The surface this nanobody covers on the bacterial BrnT family toxin runs along a beta strand, around the loop that follows it, and across to a helix near the C terminus. Nothing here has been assayed: the structures and all effects on binding are model predictions.

The toxin: MEFEWDKKKAKINEKKHRVSFHEAGTVFGDPLALTFNDPDNSINEFRLITFGLSRLGKKLIVSHTMRGEKTRIISARLMTKYEVKIYEEN

The starting nanobody: QVQLQESGGGLVQAGGSLRLTCALSERTRGSIYLGWFRQPPGKEREFVASLNLLDGSTHYTDSVKGRFTISRDNAENTLYLQMNSLKTEDTAVYYCAAEKPRRAGSGEPEYYWGQGTQVTVSS

In silico complex, binder last:
Amino acid sequence: MEFEWDKKKAKINEKKHRVSFHEAGTVFGDPLALTFNDPDNSINEFRLITFGLSRLGKKLIVSHTMRGEKTRIISARLMTKYEVKIYEEN
Amino acid sequence: QVQLQESGGGLVQAGGSLRLTCALSERTRGSIYLGWFRQPPGKEREFVASLNLLDGSTHYTDSVKGRFTISRDNAENTLYLQMNSLKTEDTAVYYCAAEKPRRAGSGEPEYYWGQGTQVTVSS
Repeated sequence: MEFEWDKKKAKINEKKHRVSFHEAGTVFGDPLALTFNDPDNSINEFRLITFGLSRLGKKLIVSHTMRGEKTRIISARLMTKYEVKIYEEN
Repeated sequence: QVQLQESGGGLVQAGGSLRLTCALSERTRGSIYLGWFRQPPGKEREFVASLNLLDGSTHYTDSVKGRFTISRDNAENTLYLQMNSLKTEDTAVYYCAAEKPRRAGSGEPEYYWGQGTQVTVSS
């Protein structure tokens, strides 16, 4: 799987949330990862959210979209307690 | 047993208002996106509105923007669709939906669906 992102957004996200987009990409290697998508199909760009465990063992929520064959990472942060329940109970 | 239950449909004059209600079950508690869809006569089910439970953001199909509002009761597992300035083109069976959790890369999104409520807008 190939990733892309805006480098300025990645640095802002890392300062704010202490999560690099490189680490966020490792979430897509989690065999238990859960993906949700906005049912709004009236737009040209799908909005997706993936819950998963990073390679460093952090429980992350990653906002992303598809750009051709690539996954574009938009934001990433630690799961809240409520979000951890969603991930662990599914 | 019914996981989602819609109510509030009926016959209304064009220009009128209706409020649809969807009772959510415990089986939908893992959902992130909730939505309303509709099926007009002789057509396929189409998207109307969505609500992201994590950040509260909403999206609407263009034909209902400014007229319809999706919302959720914070205390209860209840979803609403406020429908104002109704047009004959809004005539449809309306369904509430809750997105099912799915594994990353596992294909198409799946939803829990209600049985639907009929909305008929007369001229």

Numbering is sequential along each chain, not by an antibody scheme. Swaps are always in the binder, and each trial modifies the template, the best design so far.

The first trial combines L54I in CDR2 with G107P in CDR3. L54 rests on the toxin's F51 and E83, while G107 has no steady partner. The pair is likely a major setback. No reliable binding pose emerges, perhaps because proline restricts a loop that needs glycine's freedom, though the branched isoleucine could contribute.

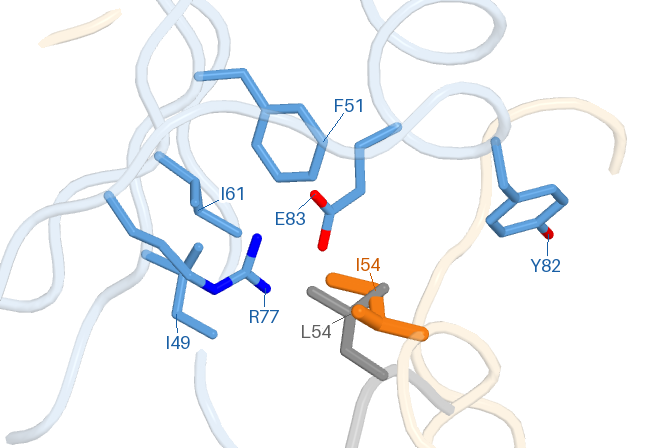
L54I near toxin F51, Y82 and E83, with the old side chain gray, the new one orange and the toxin's residues blue. Dashes in these pictures mark polar contacts in a single prediction; only those that persist from model to model count as bonds in the text.

Next come Y33F and H59Y. In CDR1, Y33 lies against toxin F36 through P39 and I49; in CDR2, H59 hydrogen-bonds to toxin D38 and R47 and touches D40. The binder is expected to bind more tightly, and this becomes the template. F33 keeps the same partners without a hydroxyl, while Y59 lies along toxin P39, D40 and S42 and hydrogen-bonds to N41. Either a less polar ring at 33 or broader coverage of the loop could explain the gain.

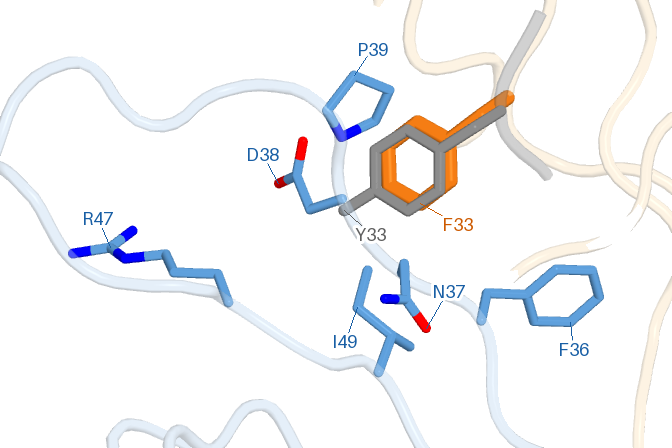
Y33F beside toxin F36, N37, D38, P39 and I49.

L53N and L54R alter neighboring CDR2 leucines: L53 grazes toxin Y82, and L54 now leans on Y82 and E83. The swaps are likely very detrimental to binding. The model cannot place the binder with confidence, suggesting that this patch prefers nonpolar partners despite the nearby glutamate.

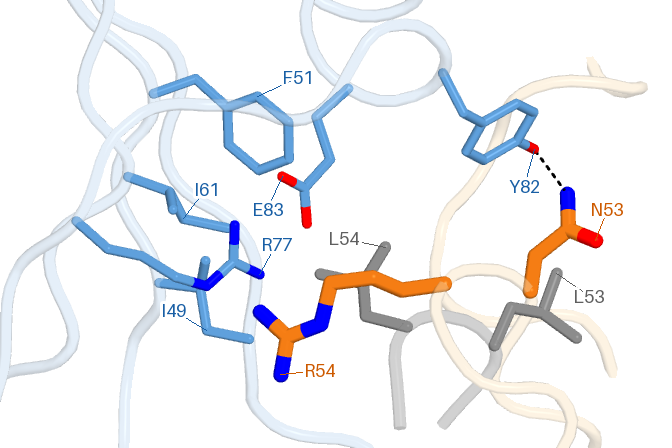
L53N and L54R near toxin F51, R77, Y82 and E83.

E99L and R102G change CDR3 where it meets the strand. E99 touches toxin F36 and hydrogen-bonds to the N37 backbone; R102 pairs backbones with T35 and also bonds to N37. Binding strength seems far lower than for the template. There is no dependable pose, plausibly because both polar side chains serving N37 are gone and glycine loosens the paired backbone.

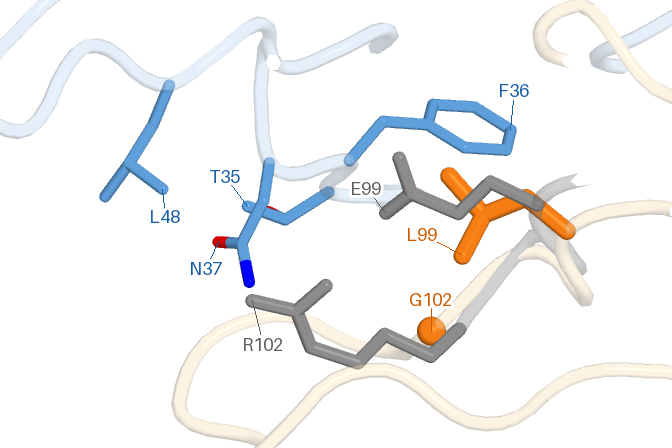
E99L and R102G beside toxin T35, F36 and N37.

The next trial pairs I32L with A104R. In CDR1, I32 sits on the toxin's hydrophobic F36, I49 and F51; in CDR3, A104 makes a backbone hydrogen bond to toxin A33. This is likely a large setback. Both new residues keep those contacts, and although binder Y59 loses its bond to N41, the contacts do not explain so large a drop.

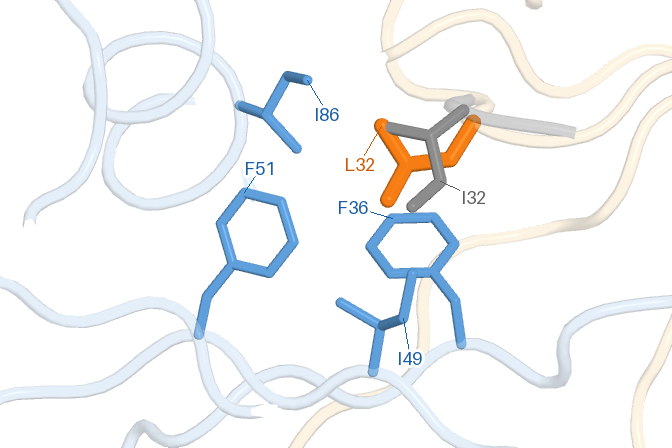
I32L against toxin F36, I49 and F51.

I32M and Y59Q replace the isoleucine on that hydrophobic patch and the tyrosine along the toxin's P39 loop. The binder is expected to bind much less tightly. No convincing pose is found; two flexible chains may be poor substitutes for a compact branch and a flat ring.

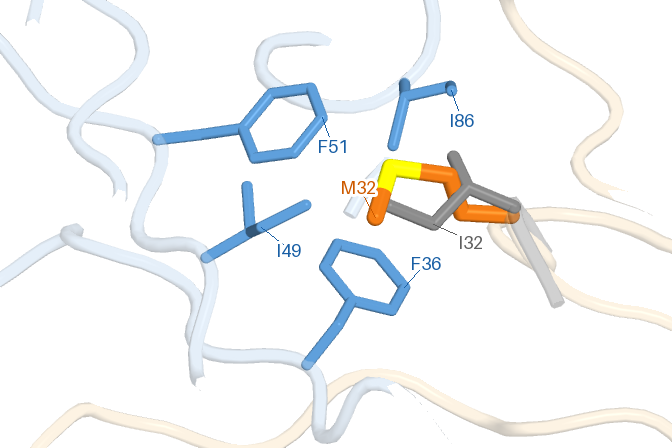
I32M with toxin F36, I49, F51 and I86.

F33W enlarges the ring lying against toxin F36 through P39 and I49, and L53P replaces the leucine that skims Y82. Together they are likely strongly detrimental to binding. The pose becomes uncertain, which could reflect crowding by tryptophan, a CDR2 backbone distorted by proline, or both.

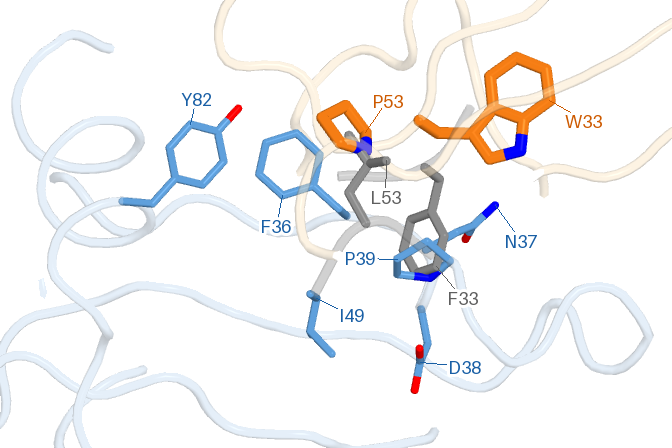
F33W and L53P near toxin F36, P39, I49 and Y82.

Y59F removes the hydroxyl from the residue bonded to toxin N41, and A104F enlarges one that touches A33 only through its backbone. Binding strength seems higher than for the template, so both swaps carry forward. F104 keeps the backbone bond and reaches toxin M1, F28, A33 and T35. F59 stays on the loop without the N41 bond, and binder R29 loses its salt bridge to toxin E89. The newly covered, largely nonpolar surface is the likeliest source of the gain, though the swaps are not tested separately.

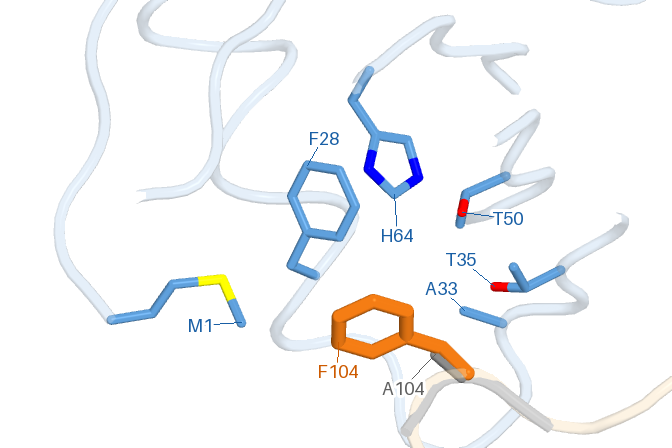
A104F among toxin M1, F28, A33 and T35.

G30R is then tried with L54I. In CDR1, G30 only brushes toxin F36, I86 and N90, while L54 contacts Y82 and E83. The combination is likely a setback. R30 forms a salt bridge with toxin E89, but I54 loses Y82, and an exposed charge pair may not repay the lost packing. Since a pose survives here, G107P looks the more disruptive swap in the first trial, though the template differed.

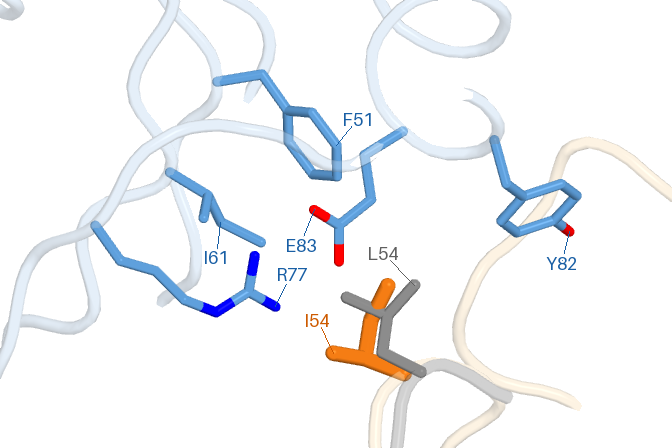
L54I near toxin F51, Y82 and E83.

E99D and P109Q both concern toxin N37: E99 bonds to its backbone and touches F36, and CDR3's P109 rests against it. With these, the binder is expected to bind more tightly, giving a new template. The shorter D99 keeps only F36, while Q109 takes over hydrogen bonding to the N37 backbone. Glutamine may serve that backbone from a better position, enough to offset binder F33 slipping off F36 and N37.

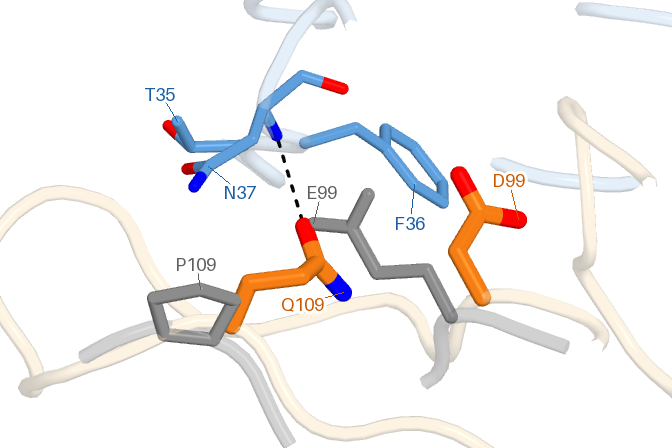
E99D and P109Q beside toxin T35, F36 and N37.

G30R returns with F59H, replacing the glycine near the toxin's C-terminal helix and the ring on P39 and D40. The pair is likely detrimental to binding. R30 bonds to the backbone of toxin I86 and E89, and binder R29 regains its salt bridge. H59 bonds to D40 but leaves P39, as does binder S50. Again, added polar contacts seem not to compensate for lost packing.

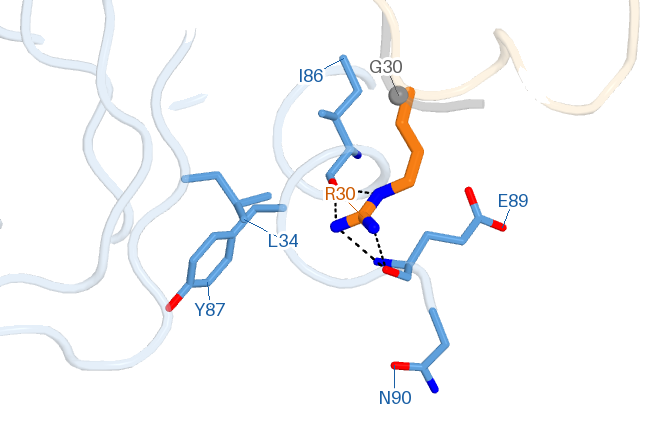
G30R near toxin I86, E89 and N90.

F104H and Q109W exchange the ring on toxin M1, F28, A33 and T35 and the glutamine bonded to N37. Binding strength seems far below the template's. H104 retains only its backbone bond, while W109 spreads over toxin T35 through N37 and L48 but makes no hydrogen bond. A smaller, more polar ring probably suits the F28 patch poorly, and the lost N37 bond may add to the cost.

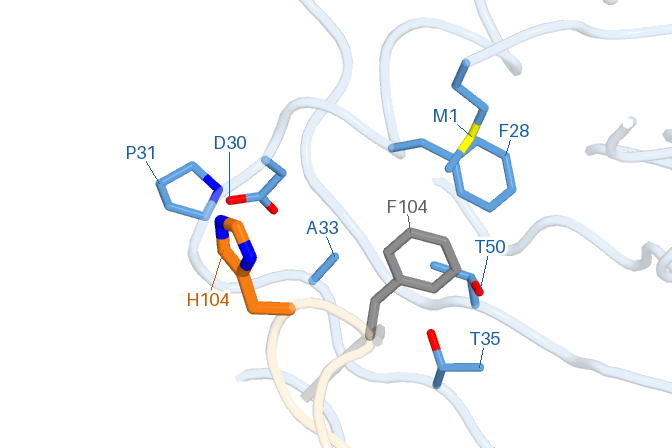
F104H with toxin M1, F28, A33 and T35.

F33W is tried with F104L. F33 now touches toxin D38, P39 and I49, and F104 covers the F28 patch. This is likely a setback. W33 keeps only P39; L104 reaches toxin F28 and T50 but loses the rest, including the A33 backbone bond. Binder I32 also leaves toxin F51, and framework F47 leaves P39. The interface appears to shift, suggesting that shape matters as well as hydrophobicity.

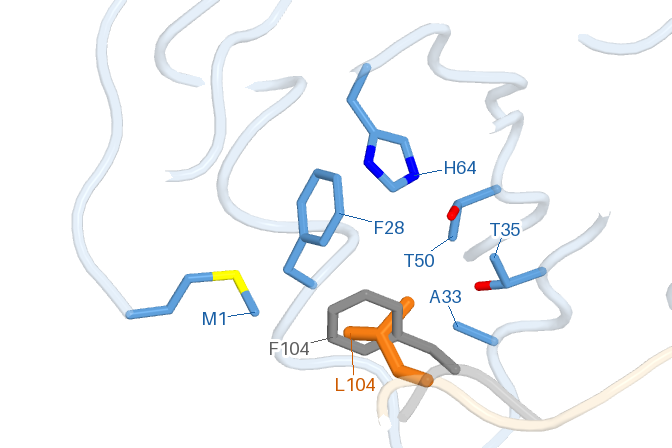
F104L near toxin F28, A33, T35 and T50.

I32F and Q109T alter the residue on toxin F36, I49 and F51 and the one bonded to N37. The binder is expected to bind far less tightly. The model settles on no trustworthy pose; phenylalanine may be too bulky for its site, and threonine too short to reach N37.

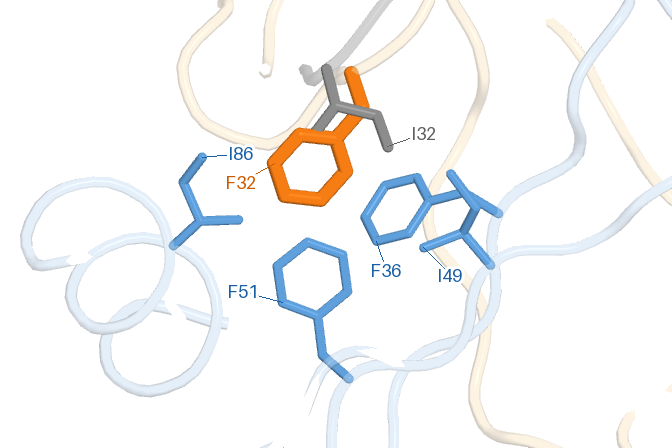
I32F against toxin F36, I49 and F51.

S31N changes a CDR1 serine at the fringe of toxin Y82 and I86, and L54A trims the leucine on Y82 and E83. The swaps are likely unfavorable for binding. N31 gains a backbone hydrogen bond to Y82, A54 keeps both partners, and binder I32 and L53 pick up contacts on the helix. The contacts give no clear explanation, though alanine presumably buries less surface.

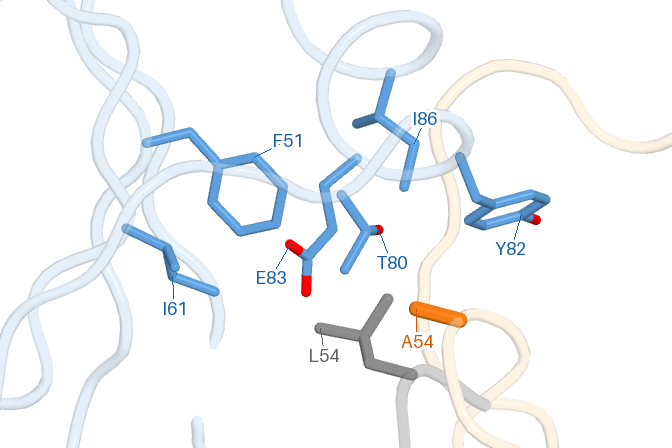
L54A near toxin F51, Y82 and E83.

P101F and R103H both lie in CDR3. P101 sits on toxin L34, F36 and N90; R103 lies over L32 and L34 and bonds to the backbones of L32 and N90. Binding strength seems much lower than for the template. F101 keeps proline's partners, but H103 only bonds to the toxin's A33 backbone, and binder F104 loses its own A33 bond and its T35 contact. Losing arginine's reach or proline's rigidity probably unsettles the pairing with the strand.

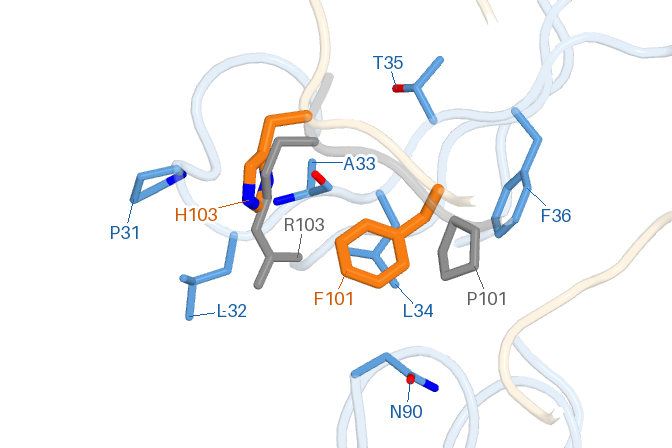
P101F and R103H along toxin L32, A33, L34, F36 and N90.

The best design overall comes from the E99D and P109Q trial. It carries Y33F, H59F, E99D, A104F and P109Q, has a confidently modeled interface, and is predicted to bind far better than the starting nanobody.

Its sequence: QVQLQESGGGLVQAGGSLRLTCALSERTRGSIFLGWFRQPPGKEREFVASLNLLDGSTFYTDSVKGRFTISRDNAENTLYLQMNSLKTEDTAVYYCAADKPRRFGSGEQEYYWGQGTQVTVSS

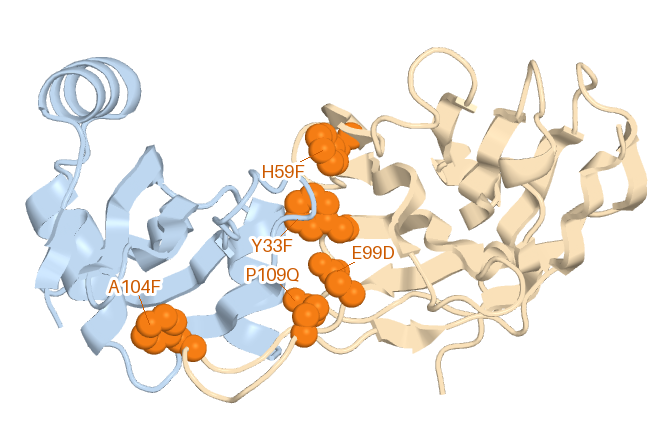
The final complex, with the toxin pale blue, the binder pale orange and side chains that differ from the start as orange spheres.

Because every trial changes two residues, the preference at any one position is an inference. The predictions favor a CDR3 that pairs backbones with toxin A33 and T35, with proline at 101, long arginines at 102 and 103, phenylalanine at 104 on the F28 patch, and aspartate at 99 accompanied by a glutamine at 109 that reaches N37. Elsewhere they favor well-fitted nonpolar side chains: isoleucine at 32 on toxin F36, I49 and F51, leucine at 54 against the helix, and phenylalanines at 33 and 59 joining framework F47 around toxin P39. They argue against new prolines in the loops, bulkier residues at 32 and 33, polar replacements at 53, 54, 59 and 104, and giving up packing for charge pairs at the rim.